The target was a bacterial addiction module antidote protein of the HigA family.

Target sequence: MVKNGMRPVHPGEILLEEFMKASAPPINANTLAKALEVPANRITAIIKGQRGITGDTAVRLAAFFNTTAEFWMNLQNAYDLCLAQRALPEKIRKHIEEKRGLLVSA

Starting nanobody binder, numbered sequentially along the chain: EVQLVESGGGLVQPGRSLTLSCAASGFTLGSYFSGWYRQAPGKQRELVAAIFGGAIFDADSVKGRFTISRDNAKNSIYLQMNSLRPEDTALYYCAARDFGSRESSRYWGQGTQVTVSS

A model of the two together, with the target as the first chain:
């Protein structure tokens, strides 16, 4: 369960704080968008937490920052799961568990 | 008190291996953006490798040679450095940033020196 004070961390925060600001020189959204050959509003929406990182964006980010595309997709997955887990009422989770099928594979 | 303590640095010959360790105390690393940074003389500090949840980053200059890992039971991260080169000579820092809290606090270790020379 998510503990008190913990929040979902959007991959845009990681992009902004650990990649864009940490570059020499620092890279703003317009410069990054031009480098990635995407509209500037895509990058600004991502760093503001308003848009997720898709496979297309992940591949472009991987190429520019020399990461894997999987790095960005894993950050997005962690964010999505955090939101989904926080949104699922405990009562509903328990009702689902009560109907659990028995997994008997080898 | 919050601390990150690096160890494992030293003088090694080119082509050899080292393992750096970073033990955290006063906080739990598991949800932190944690990584290894290095700073060579006259250079800017650069991120070498990082781990956040299931995501791992390796800088191009060390890809295939360095591996970051985390042991949540020991509240530690590690950097396995293989095939070391003279250009890997630097002061290596452990750092952790809590993106999950509203404070978004970042902690740094004291650094451990790695020198690759014949």
């Amino acid at each position: 369960m998510v503990k008190n004070g913990m929040r979902p961390v959007h991959p845009g925060e990681i992009l902004l704080e650990e990649f864009m600001k940490a570059s020499a020189p620092p890279i703003n959204a317009n410069t990054l968008a031009k480098a990635l050959e995407v509209p500037a509003n895509r990058i600004t929406a991502i760093i503001k937490g308003q848009r997720g990182i898709t496979g297309d964006t992940a591949v472009r980010l991987a190429a520019f920052f020399n990461t894997t595309a999987e790095f960005w997709m894993n950050l997005q997955n962690a964010y999505d799961l955090c939101l989904a887990q926080r949104a699922l009422p405990e009562k509903i989770r328990k009702h689902i568990e009560e109907k659990r099928g028995l997994l008997v594979s080898a | 008190e919050v601390q990150l303590v690096e160890s494992g640095g030293g003088l090694v010959q080119p082509g050899r291996s080292l393992t750096l360790s970073c033990a955290a105390s006063g906080f739990t690393l598991g949800s932190y953006f944690s990584g290894w940074y290095r700073q060579a003389p006259g250079k800017q500090r650069e991120l070498v490798a990082a781990i956040f949840g299931g995501a791992i980053f390796d800088a191009d200059s060390v890809k295939g040679r360095f591996t970051i890992s985390r042991d949540n039971a020991k509240n530690s991260i590690y950097l396995q450095m293989n095939s070391l080169r003279p250009e890997d000579t630097a002061l290596y820092y452990c750092a952790a940033r809590d993106f999950g809290s509203r404070e978004s606090s970042r902690y740094w270790g004291q650094g451990t020196q790695v020198t690759v020379s014949s």

All structures and binding effects described here were inferred by computation, not measured.

The first mutant had aspartate in place of Phe33 and Phe57, glutamate in place of Phe52 and asparagine in place of Phe99. These binder rings had covered target residues including Val9, Ile14, Phe19, Phe71 and Leu75. Given these mutations, predicted binding dropped. No reliable pose emerged, plausibly because polar side chains suited this largely hydrophobic surface poorly.

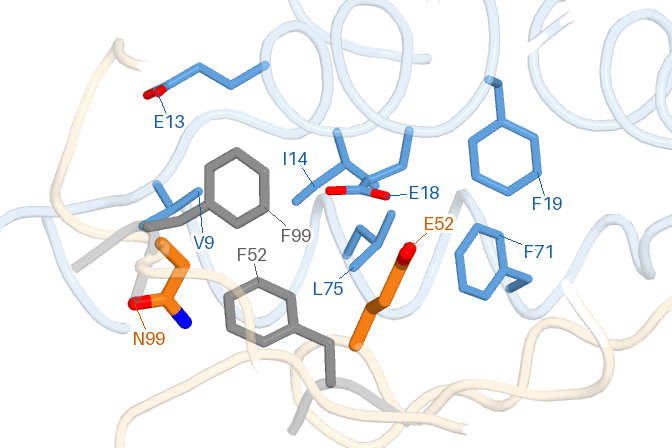
Asparagine in place of Phe99 and glutamate in place of Phe52, overlaid on the earlier pose, with old side chains gray, new ones orange and target residues such as Val9, Ile14 and Leu75 blue. In every panel, a dashed line is a polar contact in that particular model; some don't hold up in repeat predictions, and the text doesn't count them.

Next came isoleucine in place of Gly54, leucine in place of Phe99, asparagine in place of Gly100 and lysine in place of Arg102. Only Phe99 had made substantial contact, lying against target Val9, Glu13, Ile14, Glu17 and Glu18. When these mutations were introduced, the modelled complex was weaker. Its geometry was uncertain, but loss of the ring was a plausible cause.

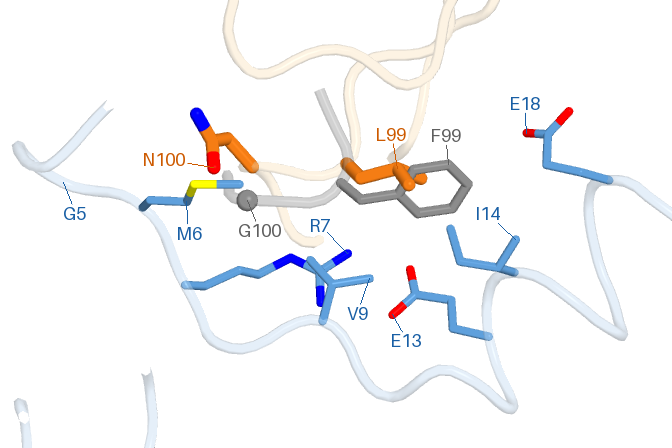
Leucine in place of Phe99 and asparagine in place of Gly100, near target Arg7, Val9 and Ile14.

The third mutant combined tyrosine in place of Phe52, lysine in place of Arg97 and leucine in place of Phe99. Both rings had touched target Val9 and Ile14, while the arginine formed salt bridges with target Glu17 and Glu18. Against the running best, the predicted binding outcome was a loss. No dependable pose was found, suggesting that even conservative changes could together unsettle this patch.

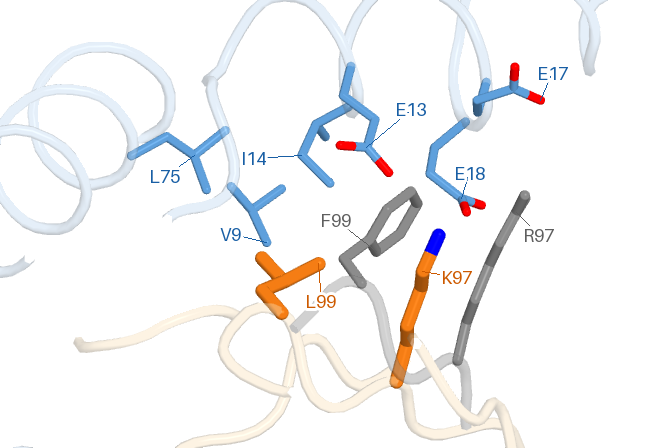
Leucine in place of Phe99 and lysine in place of Arg97, near target Ile14, Glu17 and Glu18.

Leucine in place of both Phe52 and Phe99 was then joined by arginine in place of Phe33 and tryptophan in place of Ser101. Phe33 had rested on target Ile14 and Glu18, and Ser101 had grazed target Arg7. Computed binding fell. The binder could not be placed reliably, perhaps because the neighbouring rings had been removed together.

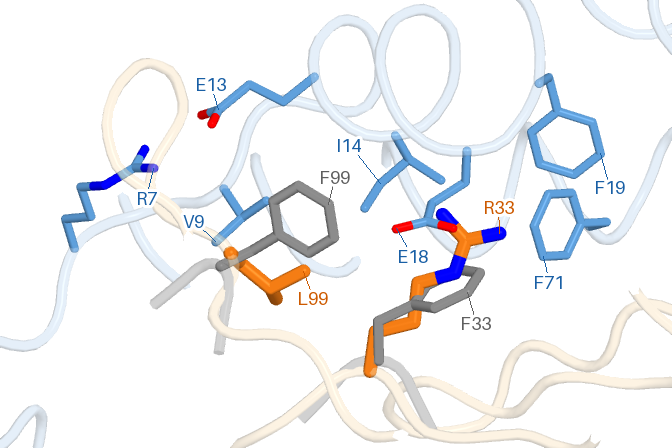
Leucine in place of Phe99 and arginine in place of Phe33, overlaid on the earlier pose near target Ile14 and Glu18.

Another mutant carried leucine in place of Gly54, lysine in place of Arg97 and tyrosine in place of Phe99. The glycine had brushed target Asn74, and the other two had engaged target Glu17 and Glu18. With these mutations, the predicted complex was weaker. Keeping a ring at binder position 99 was thus insufficient here, though no clear pose showed why.

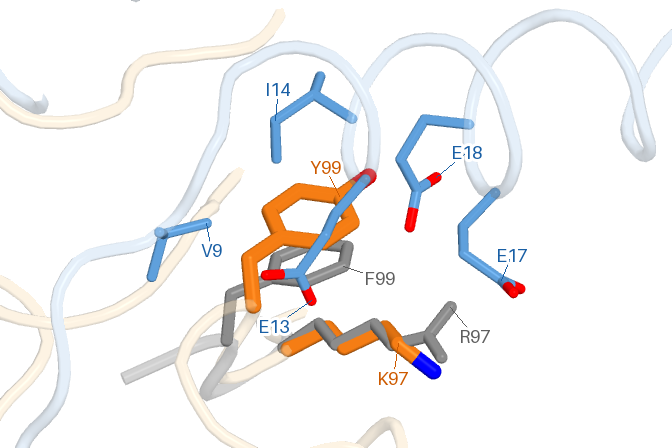
Tyrosine in place of Phe99 and lysine in place of Arg97, overlaid on the earlier pose near target Glu17 and Glu18.

Histidine in place of Phe33, which had contacted target Ile14 and Glu18, came with isoleucine in place of Ser31 and aspartate in place of Ser101. The serines had lightly touched target Met6 and Arg7, respectively. The computed binding outcome was a loss. The pose was unresolved, but the smaller, more polar histidine may have covered target Ile14 less well.

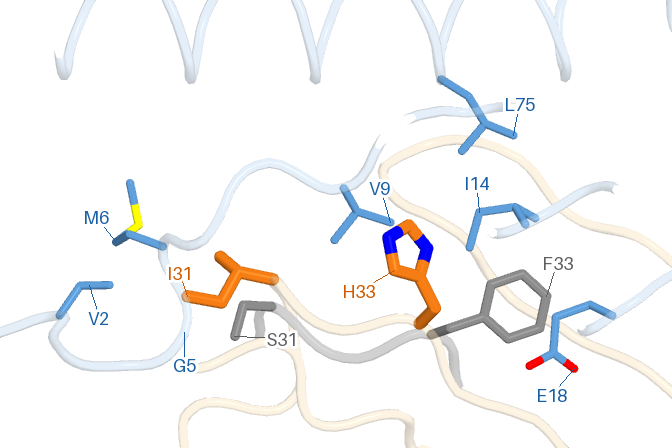
Histidine in place of Phe33 and isoleucine in place of Ser31, near target Met6, Ile14 and Glu18.

The seventh mutant had tryptophan in place of Phe33, tyrosine in place of Phe57 and leucine in place of Phe99. Phe57 had lain against target Phe19, Thr67 and Phe71, and the other rings against target Ile14 and Glu18. Predicted binding dropped, with no trustworthy pose. Leu99 recurred among the losing binders and was a suspect, although it had not been isolated.

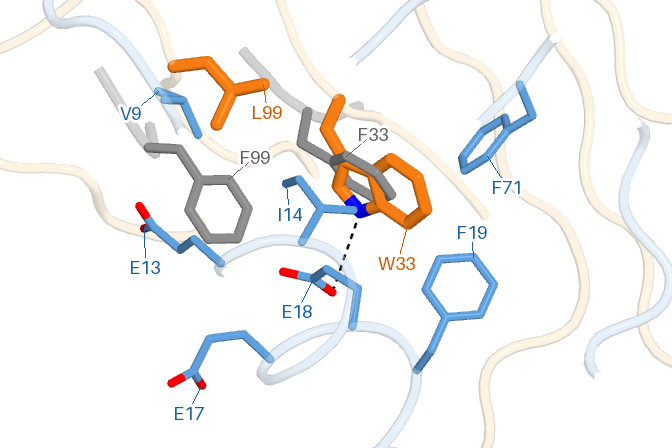
Leucine in place of Phe99 and tryptophan in place of Phe33, near target Ile14, Glu18 and Phe71.

Lysine in place of Arg97 and tyrosine in place of Phe99, both facing target Glu17 and Glu18, were next combined with glutamate in place of Gly54 and arginine in place of Gly100. Gly100 had skimmed target Met6, Arg7 and Val9. When these were introduced, the modelled complex was weaker. There were no reliable contacts to explain the result.

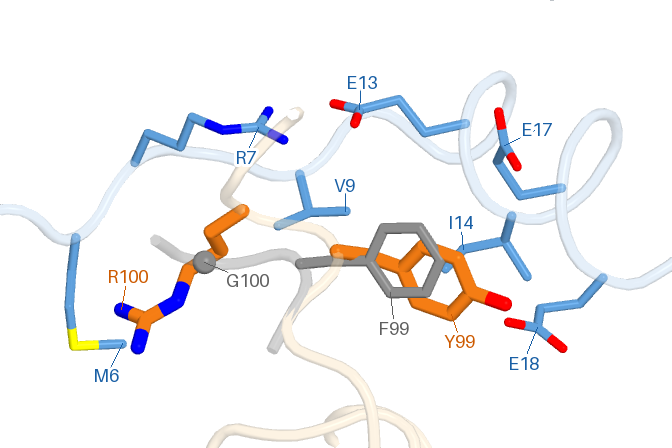
Tyrosine in place of Phe99 and arginine in place of Gly100, overlaid on the earlier pose near target Met6, Arg7 and Val9.

The next mutant had tryptophan in place of Phe33, asparagine in place of Gly54, valine in place of Ile56 and isoleucine in place of Phe99. The rings had shared target Ile14 and Glu18, whereas Ile56 had only grazed target Thr68 and Phe71. Relative to the running best, the predicted outcome was a loss. The pose was uncertain, but isoleucine may have been a poor substitute for a broad, flat ring.

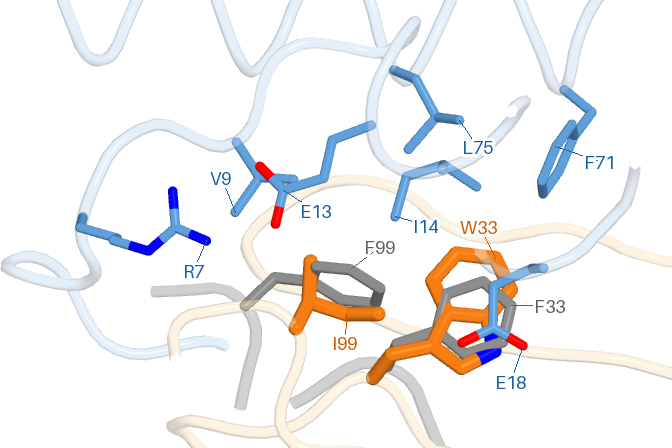
Isoleucine in place of Phe99 and tryptophan in place of Phe33, near target Val9, Ile14 and Glu18.

Lysine in place of Arg97, tyrosine in place of Phe99 and arginine in place of Gly100 were retested with binder Gly54 intact. The old CDR3 residues had lain along the target between Met6 and Glu18. Computed binding fell, again without a settled pose, so the earlier loss with this trio had not required glutamate at binder position 54.

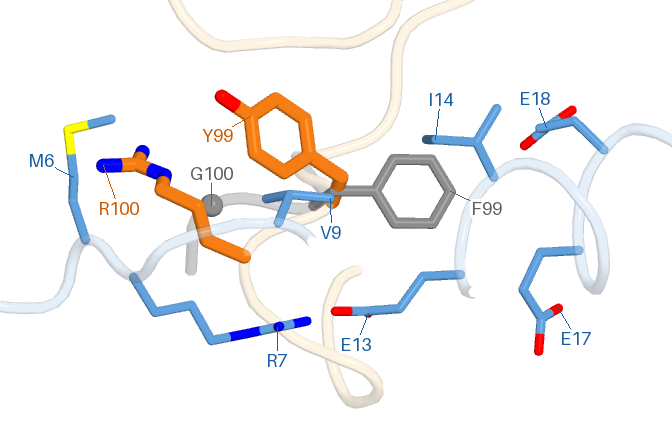
Tyrosine in place of Phe99 and arginine in place of Gly100, overlaid on the earlier pose near target Val9, Glu13 and Glu17.

A related mutant kept Phe99 and had glutamate in place of Gly54, lysine in place of Arg97 and arginine in place of Gly100. Only the salt-bridging Arg97 had made more than slight contact. With these mutations, the predicted complex was about as tight as before, and the starting design remained the running best. Lys97 scarcely reached target Glu18, while Arg100 settled against target Gly5 and Val9, possibly offsetting the lost salt bridges. The eighth mutant differed only by Tyr99, which was therefore unfavorable in that setting.

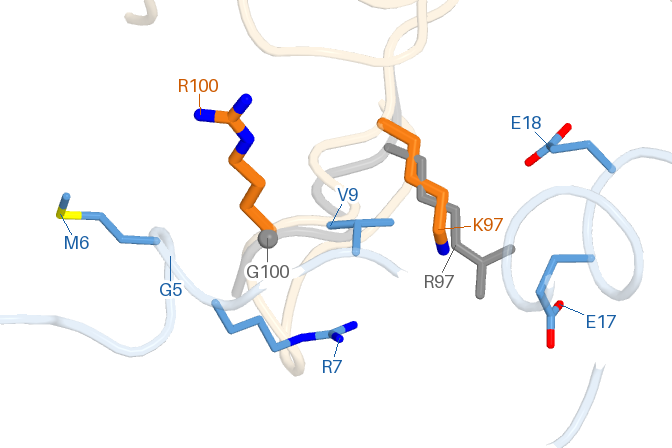
Arginine in place of Gly100 and lysine in place of Arg97, near target Gly5, Val9 and Glu18.

The twelfth mutant had aspartate in place of Ser31, tryptophan in place of Phe33 and tyrosine in place of Phe57. The serine had brushed target Met6, and the rings had covered target Ile14, Glu18, Phe19, Thr67 and Phe71. The predicted binding outcome was a large gain, and this became the running best. Trp33 kept the old contacts, reached target Phe71 and hydrogen-bonded to target Glu18. Tyr57 preserved its packing, and Asp31 grazed target Gly5. The larger indole and its NH donor offered the likeliest explanation, although no mutation was isolated. Both new rings had appeared in the seventh mutant, adding to the suspicion of Leu99.

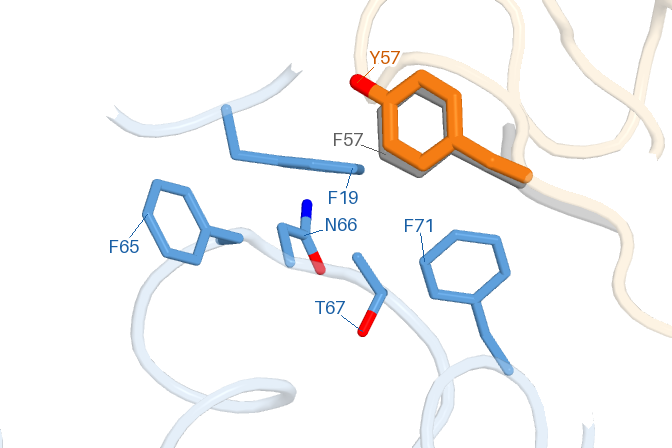
Tyrosine in place of Phe57, near target Phe19, Thr67 and Phe71.

This design then received isoleucine in place of Thr28, arginine in place of Gly54 and leucine in place of Phe99. Thr28 had made no lasting contact, the Gly54 backbone had hydrogen-bonded to target Asn74, and Phe99 had retained its packing around target Ile14. Predicted binding dropped sharply. No credible pose remained, consistent with a need for the ring at binder position 99.

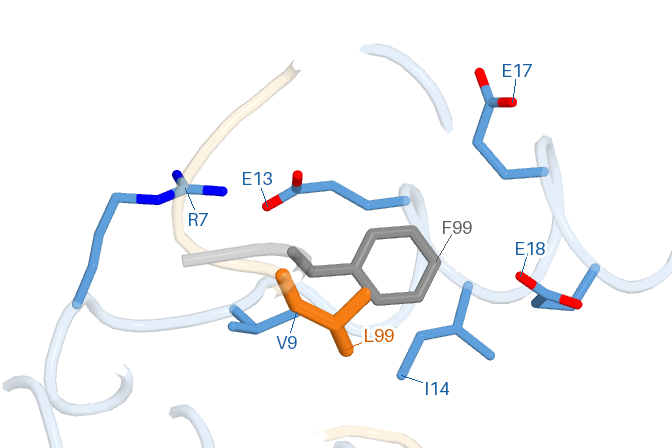
Leucine in place of Phe99, overlaid on the earlier pose near target Val9, Ile14 and Glu18.

Tryptophan in place of Tyr32, methionine in place of Trp33 and asparagine in place of Arg97 followed. Tyr32 had lacked a steady partner, but Trp33 and Arg97 had both bonded to target Glu18. When these mutations were introduced, the modelled complex was far weaker and had no defined pose. Removing both the indole and a positive charge probably left that glutamate poorly matched.

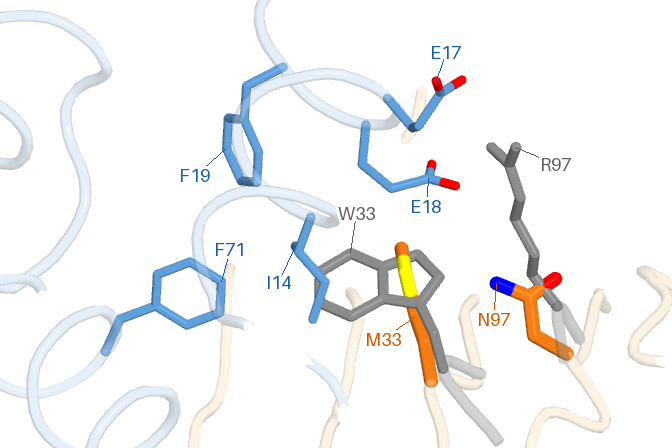
Methionine in place of Trp33 and asparagine in place of Arg97, overlaid on the earlier pose near target Ile14, Glu17 and Glu18.

A CDR2 mutant had tyrosine in place of Gly54, leucine in place of Ile56 and histidine in place of Tyr57. The glycine had bonded to target Asn74, and the other two had touched target Phe71, Ile56 only lightly. Compared with the running best, the computed outcome was a loss. Tyr54 leaned on target Asn74 without the backbone hydrogen bond, while Leu56 and His57 kept the former partners. The missing bond or histidine's poorer match to target Phe19 and Phe71 could have been responsible.

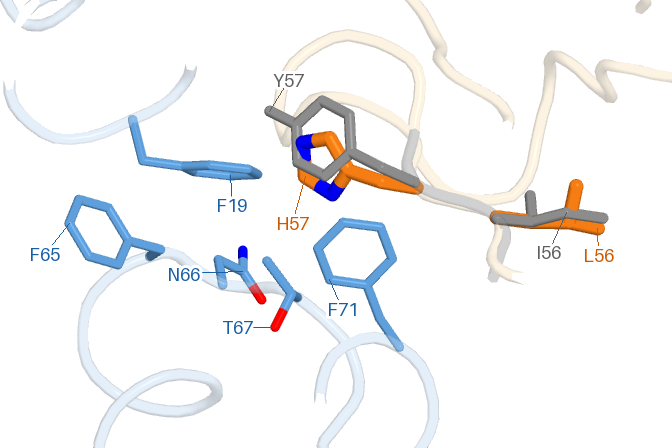
Histidine in place of Tyr57 and leucine in place of Ile56, near target Phe19, Thr67 and Phe71.

Isoleucine in place of Thr28 and arginine in place of Gly54 returned, now with tyrosine in place of Phe99. That phenylalanine had covered target Val9, Glu13, Ile14, Glu17 and Glu18. Predicted binding rose, making this the running best. Tyr99 lay against target Arg7 and Val9, Arg54 brushed target Asn74, and Ile28 had no steady contact. Binder Tyr32 newly met target Met6 and Val9 and hydrogen-bonded to the backbone of target Arg7, perhaps outweighing the packing lost by Tyr99 and Arg97. The thirteenth mutant differed only in having Leu99, so tyrosine was clearly preferred to leucine. Its earlier disadvantage against phenylalanine may have depended on the surrounding residues.

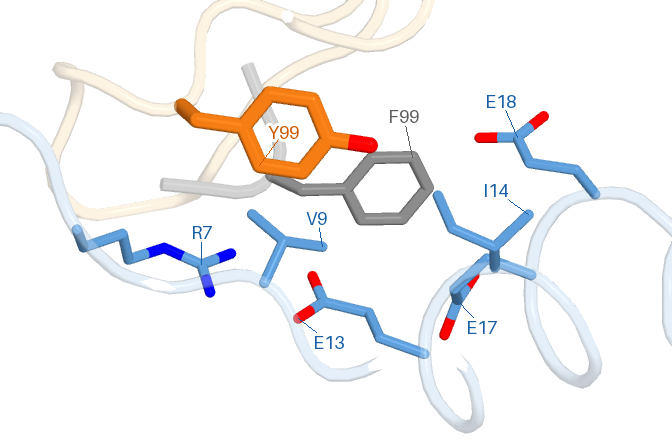
Tyrosine in place of Phe99, near target Arg7, Val9 and Ile14.

The next mutant had leucine in place of Tyr32, arginine in place of Phe52, lysine in place of Arg97 and aspartate in place of Arg102. Tyr32 had made the contacts just described, Phe52 had covered target Val9, Ile14 and Leu75, Arg97 had paired with target Glu18, and Arg102 had no stable partner. With these mutations, the predicted complex was tighter, and all four were carried forward.

Asp102 formed a salt bridge with target Arg7, Leu32 met target Asn4, Arg52 retained target Val9 and Leu75, and Lys97 disengaged. The backbones of binder Gly26 and Ile28 hydrogen-bonded to target Val2 and Asn4, respectively, and binder Asp98 also met that asparagine. Some contacts disappeared, including a hydrogen bond from binder Ser104 to target Arg7. The new charge pair and the hold on the target's N-terminus probably outweighed the losses, though no single mutation could be credited.

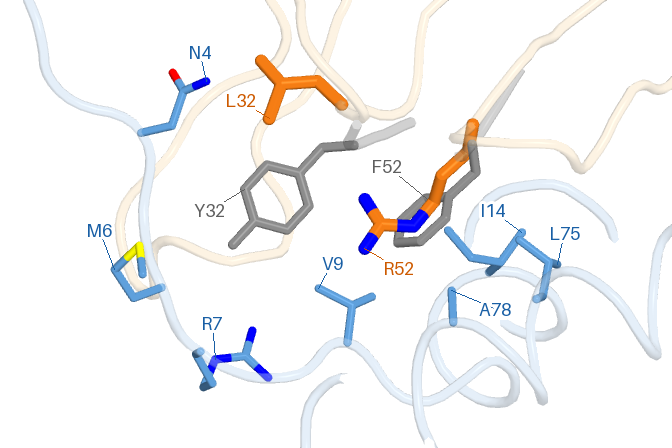
Arginine in place of Phe52 and leucine in place of Tyr32, near target Asn4, Val9 and Leu75.

Leucine in place of both Ala55 and Tyr99 was then combined with methionine in place of Ile56. Ala55 had sat against target Phe71 and Leu75, with Ile56 grazing the former. In the running best, Tyr99 had covered the same patch as the original phenylalanine and hydrogen-bonded to target Glu18. The predicted binding outcome was a large loss, with no reliable pose. Removal of the ring was a likely cause, possibly compounded by crowding at binder position 55.

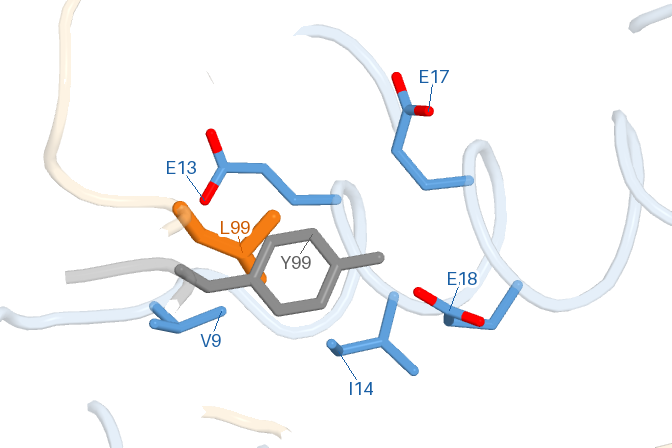
Leucine in place of Tyr99, near target Val9, Ile14 and Glu18.

The best design overall was the seventeenth mutant, predicted to bind far better than the start. It had acquired Ile28, Asp31, Leu32, Trp33, Arg52, Arg54, Tyr57, Lys97, Tyr99 and Asp102.

Final sequence: EVQLVESGGGLVQPGRSLTLSCAASGFILGDLWSGWYRQAPGKQRELVAAIRGRAIYDADSVKGRFTISRDNAKNSIYLQMNSLRPEDTALYYCAAKDYGSDESSRYWGQGTQVTVSS

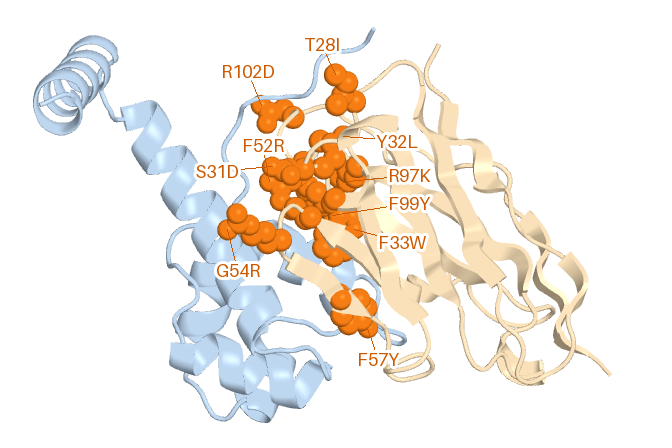
The whole final complex, with the target pale blue, the binder pale orange and side chains that differ from the start as orange spheres.

The predictions favored a binder with aromatic side chains at positions 33, 57 and 99. Trp33 covered target Ile14 and Phe71, Tyr57 met target Phe19, Thr67 and Phe71, and position 99 covered target Val9 and Ile14 with phenylalanine or, depending on its neighbours, tyrosine. Target Glu18 was served by hydrogen bonds from binder Trp33, Tyr37 and Tyr99 and a salt bridge from binder Arg106. Around this core, the favored design had a small Ala55 against target Phe71 and Leu75, an acidic residue at position 102 facing target Arg7, and backbone hydrogen bonds to the target's N-terminus and Asn74. Binder positions 52, 54 and 97 tolerated change in suitable combinations. The predictions argued most consistently against a non-aromatic residue at position 99 and, on the evidence of combined mutations only, against aspartate or histidine at positions 33 and 57 and arginine or methionine at position 33.